Biochemist: The target is a DUF6612 family protein from Lactobacillus, possibly a single domain of it: MKTKKMISSILLTFTLFACSLSQVQPVAAAMTKKQAVAIIKENNKKQDSGKMHSTTTTLLKNDKTAITIDGYYNNTSKLVNENGAIKYGNKKDKVNVWVDGKNNRLYNFNKNKWEYEKVPDAYQTLINDLTGQKSLVNLSNSIFKNLEKNGKLTHKKGVYQLTGSVNGQKYVKPVMQVILKNDIKNKDIKSFTKNVKIGKIKLNFTLTNQKVVSAQGKTTAKLKKGPTIKISETFSHFNEYGNLALPDDVKNAVPVKTDK

The starting design is a 78-residue minibinder: MSFEKFLKIFFTKEEIKELTKSAKKNSRVLLYFIAIILFLQKLVRVAIFADGKGKYPVSEYFLKALFKRLSKLIKKKK

Backbone model:
Amino acid sequence: MKTKKMISSILLTFTLFACSLSQVQPVAAAMTKKQAVAIIKENNKKQDSGKMHSTTTTLLKNDKTAITIDGYYNNTSKLVNENGAIKYGNKKDKVNVWVDGKNNRLYNFNKNKWEYEKVPDAYQTLINDLTGQKSLVNLSNSIFKNLEKNGKLTHKKGVYQLTGSVNGQKYVKPVMQVILKNDIKNKDIKSFTKNVKIGKIKLNFTLTNQKVVSAQGKTTAKLKKGPTIKISETFSHFNEYGNLALPDDVKNAVPVKTDK
Amino acid sequence: MSFEKFLKIFFTKEEIKELTKSAKKNSRVLLYFIAIILFLQKLVRVAIFADGKGKYPVSEYFLKALFKRLSKLIKKKK
Repeated sequence: MKTKKMISSILLTFTLFACSLSQVQPVAAAMTKKQAVAIIKENNKKQDSGKMHSTTTTLLKNDKTAITIDGYYNNTSKLVNENGAIKYGNKKDKVNVWVDGKNNRLYNFNKNKWEYEKVPDAYQTLINDLTGQKSLVNLSNSIFKNLEKNGKLTHKKGVYQLTGSVNGQKYVKPVMQVILKNDIKNKDIKSFTKNVKIGKIKLNFTLTNQKVVSAQGKTTAKLKKGPTIKISETFSHFNEYGNLALPDDVKNAVPVKTDK
Repeated sequence: MSFEKFLKIFFTKEEIKELTKSAKKNSRVLLYFIAIILFLQKLVRVAIFADGKGKYPVSEYFLKALFKRLSKLIKKKK
């Protein structure tokens, strides 16, 4: 009987009221910001699968546009599923795709059927956007050092949250240089940043017991003569999708007919 | 202008031409929003995962598929 009530109290720990007397816990168990960042970095090196939730919203006059994406990935099997919807004014549509990197196929759910097409290097093209570039390593070191110094670490009943923000505008150039592969000159970057203002990237990491529970990032883009676009992305359930596999109906997809 | 060059990062010349073929301004505006969204995803995911070798793919295929469906809906309403 007591165990049920204690479990319910633990589920309420995300409110301010549940942790007022938590000071009875051993002081030596408190995590530092440096330790939290070390856990995050280790997870980033070791995670091989996970879940993603992404929302994008914008206001164009009085019309709200919202895109929601739920995703699952496994880097060893080279599988990605992304499904979601867009709401644009009074219009709504859904998208569901699978990327099979071992067979270089893109599957799309269209008109109540799964269709597929061949896409060369489908998985490697996506992964290469984020891997190993010197400028991204330097950017990452700067971000995590800022979290260690200026981040806020809170703790309630074994759940830690490390929060902070970085100036997103400063990261436009290094990220563009990676995704653009030297085809864009400095003047193009200057022209982009003149017309598109990137807000703070707000980071929120939730941790327990040496584990990353979730990693969230939020930012905005304000177009000079246009709307503000807001994005929120949450990654979680790291290493929980080792058995991610194509569903049977996806395996039975038909090839997309090629129009000339 | 830089937006045209920016679109070519995520879309080929052929994709831009085909996707805006019957296009009104609305199709080009939608392409700009999709490209900005892709860029924002990369910024956020770099901030989260940069030391981790960027193990989650970006939503390029999802957002391209989404655009194709919205483009068809815009054509039908014409």

How does it sit?

Structural biologist: All structures and binding effects here are computed, not measured. The binder's third helix lies against nonpolar target residues such as Val175, Phe192 and Ile231. A loop leads into its fourth helix, which rests on target strands around Ile69, Ile86 and Val95. Its first helix touches target Met176 and Leu180.

Biochemist: Take the candidate F6V/V46L. Binder Phe6 touches target Met176 and Phe192, and Val46 touches target Leu139 and Val175.

Structural biologist: Predicted affinity is about the same, so the starting design stays. Val6 keeps only Phe192, while Leu46 shifts to target Leu136. Both remain nonpolar, which may suit these greasy patches.

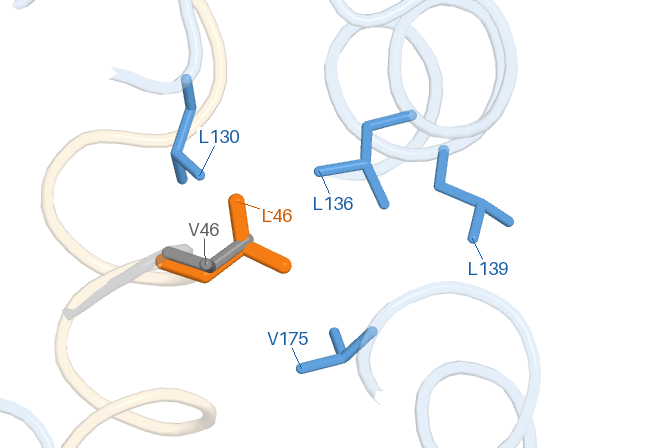
V46L near target Leu136, Leu139 and Val175, with the old side chain gray, the new one orange and target residues blue. The close-ups each come from a single predicted structure, whose polar contacts are dashed; the text goes by what most predictions agree on, which may be fewer bonds.

Biochemist: What about Q41S/Y56F/F62R? Gln41 hydrogen-bonds to target Glu233, Tyr56 only grazes the target, and Phe62 lies among target Ile69, Glu82, Val95 and Val97.

Structural biologist: The calculation has no real preference. Ser41 keeps the hydrogen bond, and Phe56 remains marginal. Arg62 loses the valines but forms a salt bridge with Glu82, perhaps compensating.

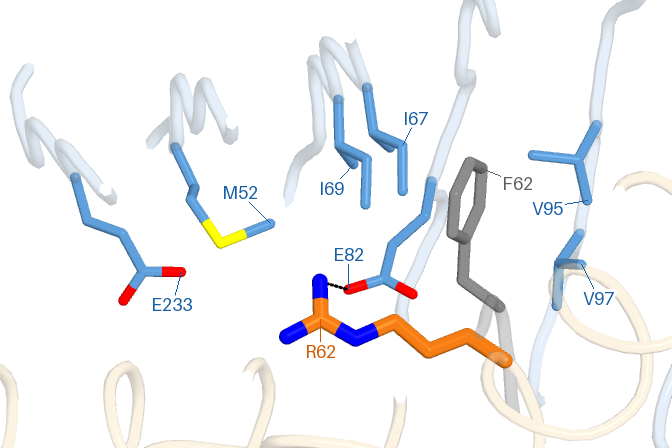
F62R among target Ile69, Glu82, Val95 and Val97.

Biochemist: And Y56F/F62R, from those same starting contacts, with Gln41 left alone?

Structural biologist: Predicted binding is essentially unchanged. Arg62 again pairs with target Glu82. Comparing the two candidates suggests that glutamine and serine serve similarly at binder position 41.

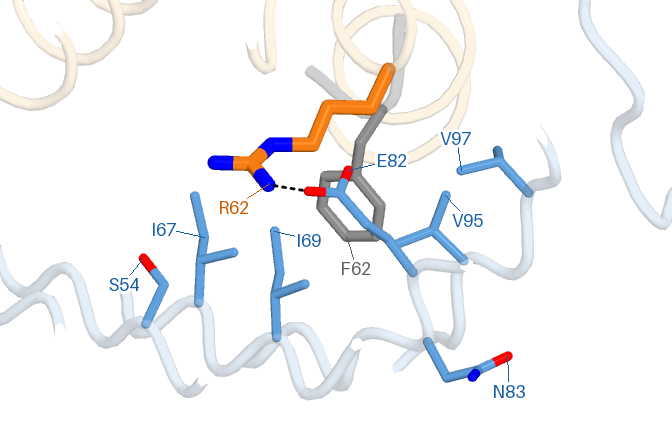
F62R near target Ile69, Glu82 and Val95.

Biochemist: Consider K55L/E60L/A65S. Lys55 makes a backbone hydrogen bond to target Asn75, Glu60 has no steady partner, and Ala65 brushes target Val95, Val97 and Asn108.

Structural biologist: These swaps are expected to help, and this becomes the best design so far. Leu55 keeps the backbone bond, binder Leu60 still lacks a steady partner, and Ser65 hydrogen-bonds to Asn108. A small hydroxyl plausibly suits that polar neighbor, though no swap can be credited alone.

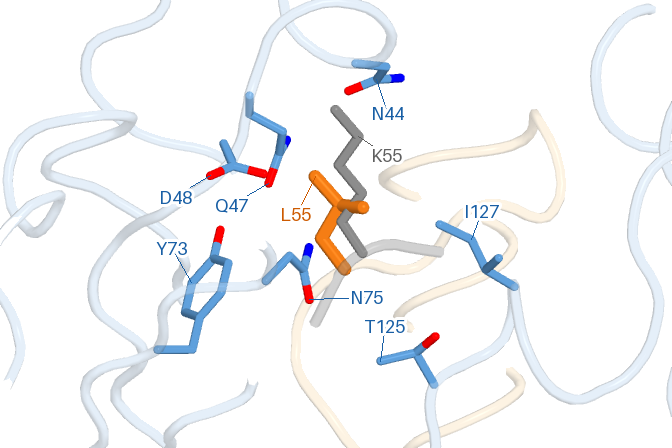
K55L near target Gln47, Tyr73 and Asn75.

Biochemist: On that design, how does S2N/F49Y/L55S fare? Ser2 grazes target Asp188, Phe49 rests on target Phe235 and Phe238, and Leu55 has its backbone bond to Asn75.

Structural biologist: It is neither favored nor disfavored by the calculation, so it is set aside. Asn2 has no steady contact, and Ser55 loses the bond. Tyr49 leaves Phe238 but hydrogen-bonds to target Gln47, possibly an even trade.

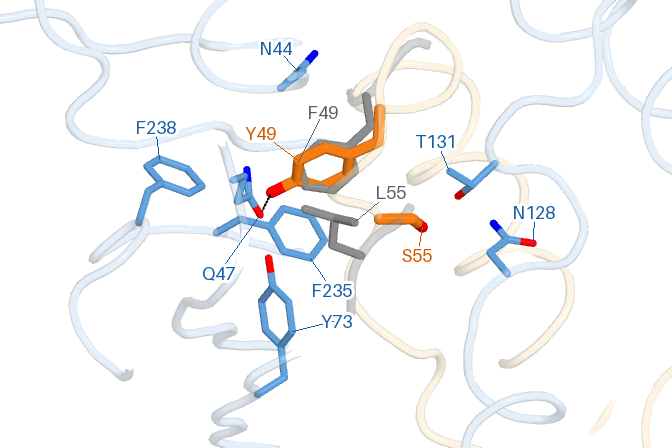
F49Y and L55S with target Gln47, Tyr73, Phe235 and Phe238.

Biochemist: In I9L/Y61E, the old Ile9 touches target Leu180, and Tyr61 covers target Val99, Leu106, Val119 and Ala122.

Structural biologist: Predicted affinity hardly moves. Leu9 adds target Met176 and Ile179, while Glu61 keeps only Val99 and Leu106. Extra nonpolar packing at one site may offset the lost ring at the other.

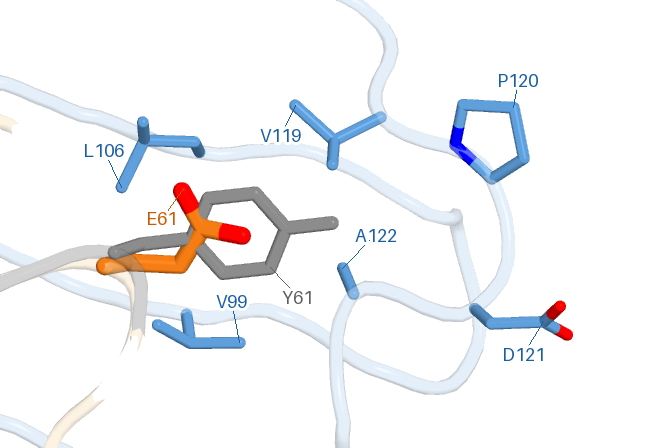
Y61E beside target Val99, Leu106, Val119 and Ala122.

Biochemist: What happens with F3E/L66V? Phe3 has no steady target contact, and Leu66 touches target Ile67, Ile86 and Val95.

Structural biologist: The pair is predicted to boost binding and is carried into the best design so far. Glu3 has no steady contact either. Val66 keeps both isoleucines, while binder Ser65 now touches Val95 and binder Leu70 reaches target Thr65. A shorter side chain might let the helix settle, but Glu3 could contribute too.

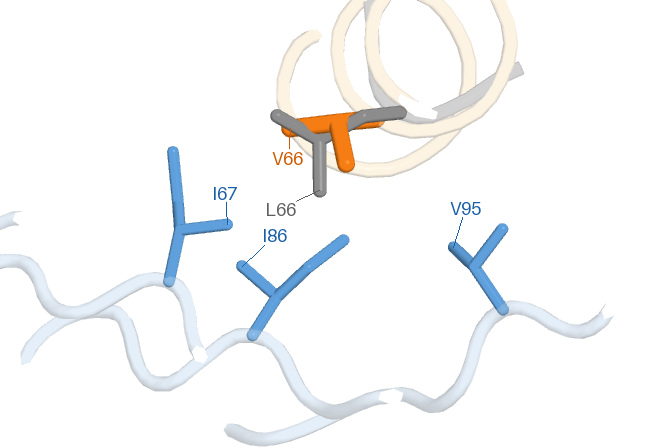
L66V against target Ile67, Ile86 and Val95.

Biochemist: From there, take F39L/S59N/F62R. Phe39 nestles among target Val172, Val175, Met176 and Phe192. Ser59 hydrogen-bonds to target Glu82, beside the strand surface that Phe62 covers.

Structural biologist: Predicted affinity is far lower. Leu39 loses both valines, Asn59 loses the Glu82 bond, and Arg62 merely skims target Thr125, with no salt bridge. Arginine was tolerated there earlier, so the likelier cause is disturbing several anchors together.

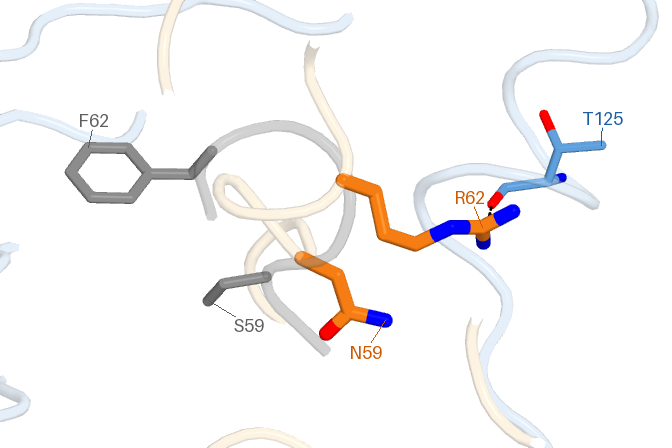
F62R and S59N near target Thr125, with the old binder laid onto the new pose.

Biochemist: And Q41S/P57K? Gln41 bonds to target Glu233, while Pro57 tucks against target Tyr73, Val80, Tyr123, Leu126 and Ile127.

Structural biologist: That is expected to hurt. Ser41 keeps its bond, but Lys57 leaves the tyrosines and valine, lying along target Thr125, Leu126 and Asn128. Since Q41S looked harmless before, I suspect the loss of proline's compact, rigid ring.

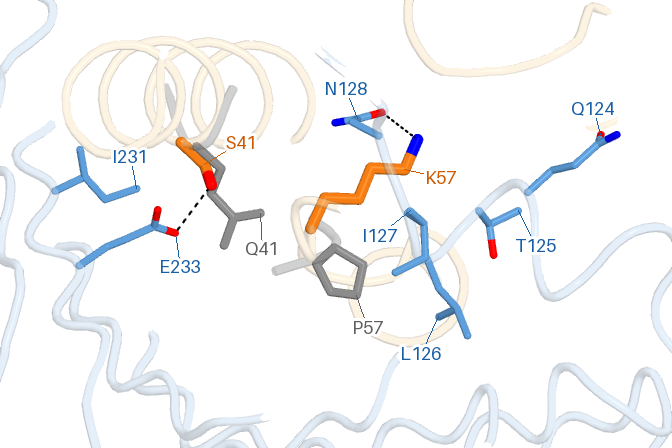
P57K and Q41S with target Thr125, Leu126, Asn128 and Glu233.

Biochemist: How about K42N/F49N/K77A? Lys42 and Lys77 form salt bridges with target Asp129 and Asp63, respectively, and Phe49 touches target Gln47, Phe235 and Phe238.

Structural biologist: The calculation rates it level with the best design so far, which stays. Both bridges vanish, and Asn49 trades aromatic packing for a hydrogen bond to Gln47. The bridges may be worth little, as is common where water competes.

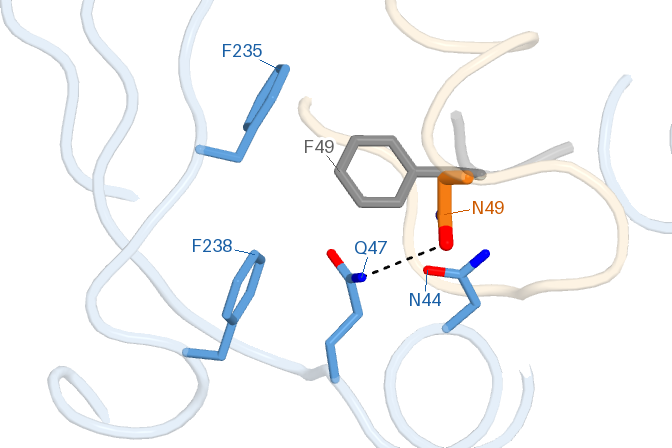
F49N near target Asn44, Gln47, Phe235 and Phe238.

Biochemist: Then I36F/K42R/D51E. Ile36 sits among target Phe192, Val196, Leu223 and Ile229, Lys42 pairs with target Asp129, and Asp51 touches target Val137.

Structural biologist: These swaps are predicted to destabilize the complex. Arg42 keeps the bridge, and Glu51 moves to target Ser140 and Phe144. Phe36 exchanges Phe192 for target Ala221, while binder Leu40 loses target Thr219 and Thr220. The ring may crowd this site, though that is not isolated.

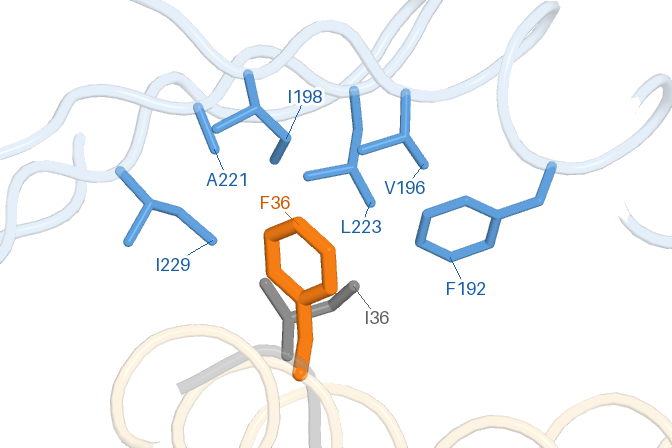
I36F among target Phe192, Val196, Ala221, Leu223 and Ile229.

Biochemist: What of F39Y/F62Y/L70A? The phenylalanines occupy their sites by target Val172 and Ile69, respectively, and Leu70 touches target Leu60, Thr65 and Tyr88.

Structural biologist: It is disfavored by the calculation. Both tyrosines keep most or all of the packing and add hydrogen bonds to the target backbone, while Ala70 only brushes target Ile86. Those bonds may not repay burying the hydroxyls, or the missing leucine may be the cost.

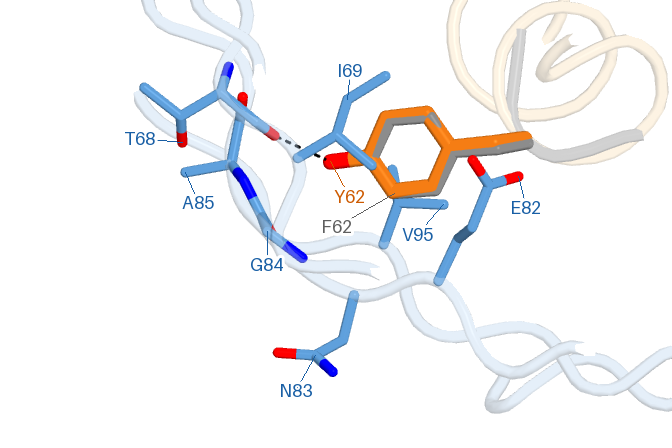
F62Y with target Thr68, Ile69, Gly84 and Ala85.

Biochemist: Take V58A/V66L/R69K. Val58 touches target Leu126, and Val66 touches target Ile67 and Ile86. Arg69 pairs with target Asp93 and bonds to the backbone of target Lys94 and Phe109.

Structural biologist: The combination is predicted to diminish binding. Ala58 trades packing for a backbone bond to Leu126. Lys69 loses the Phe109 bond, probably because lysine cannot span as many partners as arginine. Leu66 regains Val95, but the Ser65 and Leu70 contacts that arrived with valine disappear, which fits a preference for valine without proving it.

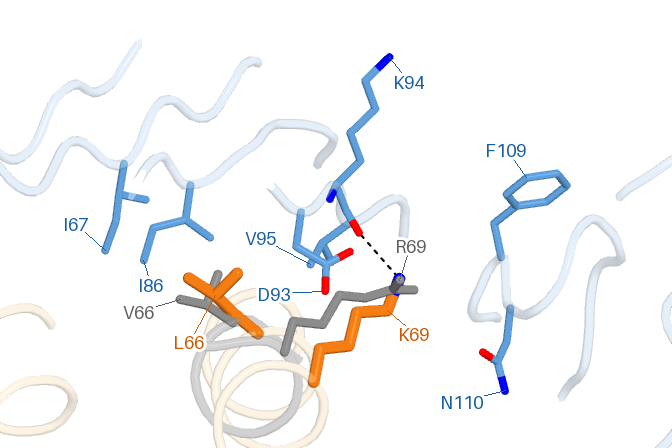
R69K and V66L with target Ile67, Ile86, Asp93, Val95 and Phe109.

Biochemist: And G54L/I74V? Gly54 makes a backbone bond to target Tyr73, and Ile74 touches target Lys61 and Tyr88.

Structural biologist: No real change in binding is expected. Val74 keeps both partners. Leu54 gives up the bond and takes over target Leu130 from binder Leu55, so the loop seems able to rearrange.

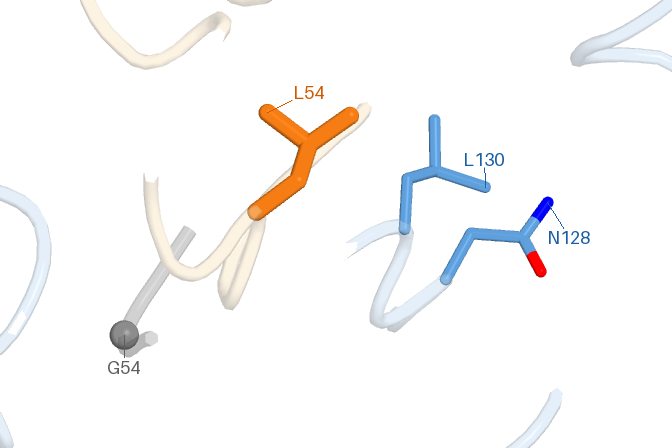
G54L near target Asn128 and Leu130, with the old binder laid onto the new pose.

Biochemist: What about F33L/K42A/Y61F? Phe33 touches target Leu60, Leu223, Pro227 and Ile229, and Lys42 pairs with target Asp129. Tyr61 covers its nonpolar patch and bonds to the backbone of target Ala122.

Structural biologist: Predicted affinity stays similar. Leu33 keeps Leu60 and Pro227, Ala42 drops the bridge, and Phe61 retains most of its packing without the bond. Neither polar interaction appears essential.

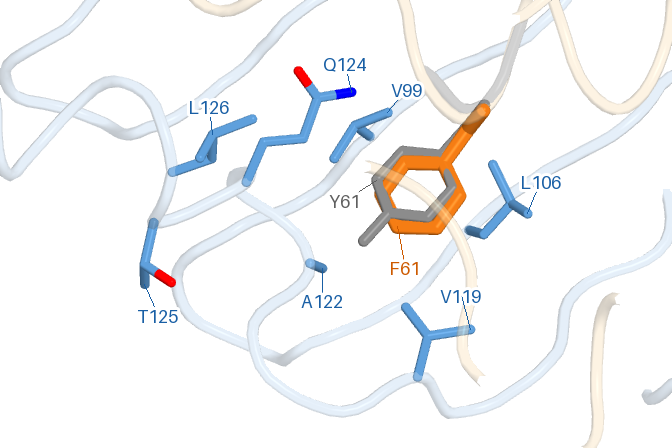
Y61F against target Val99, Leu106, Val119 and Ala122.

Biochemist: And A50G/L70Q? Ala50 touches target Leu136, and Leu70 lies against target Leu60, Thr65 and Tyr88.

Structural biologist: Lower affinity is predicted. Gly50 scarcely reaches Leu136, and Gln70 leaves leucine's partners for target Ile86. Both candidates that replace Leu70 lose ground, suggesting that this spot wants nonpolar bulk, although each carries other swaps.

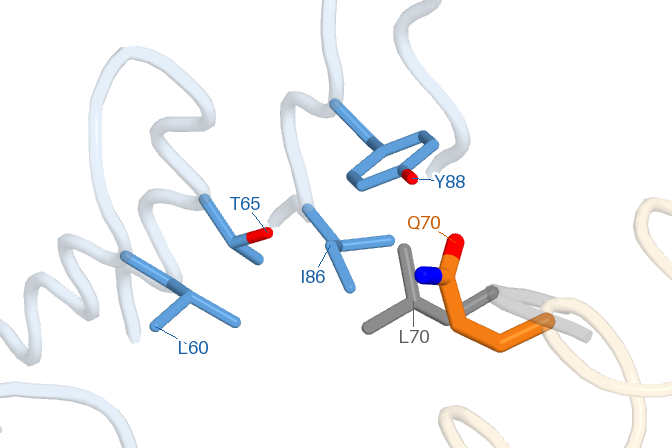
L70Q near target Leu60, Thr65, Ile86 and Tyr88.

Biochemist: Which design comes out on top?

Structural biologist: The one carrying F3E/K55L/E60L/A65S/L66V. Its predicted binding is far better than the starting design's, with a confidently modelled interface: MSEEKFLKIFFTKEEIKELTKSAKKNSRVLLYFIAIILFLQKLVRVAIFADGKGLYPVSLYFLKSVFKRLSKLIKKKK

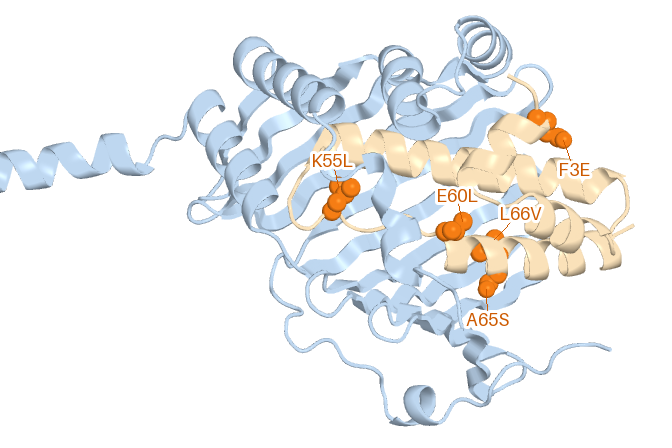
The final complex, with the target pale blue, the binder pale orange and side chains that differ from the start as orange spheres.

Biochemist: So what does this target want from a binder?

Structural biologist: The predictions favor a nonpolar third helix, with binder Ile36, Phe39, Leu40 and Leu43 against the surface around target Val175, Phe192 and Ile231. In the loop, they favor Pro57 by target Tyr73 and Tyr123, with Ser59 bonding to target Glu82. Along the fourth helix, the preferred design has Phe62 and a compact Val66 on the nonpolar strands, Ser65 at target Asn108, Arg69 at target Asp93 and Leu70 against target Tyr88.

Binder positions 42, 49 and 61 look tolerant. The calculations argue against changing 39, 59 and 62 together and, more tentatively because the swaps come in groups, against a bulky ring at 36, lysine at 57, or a small or polar residue at 70.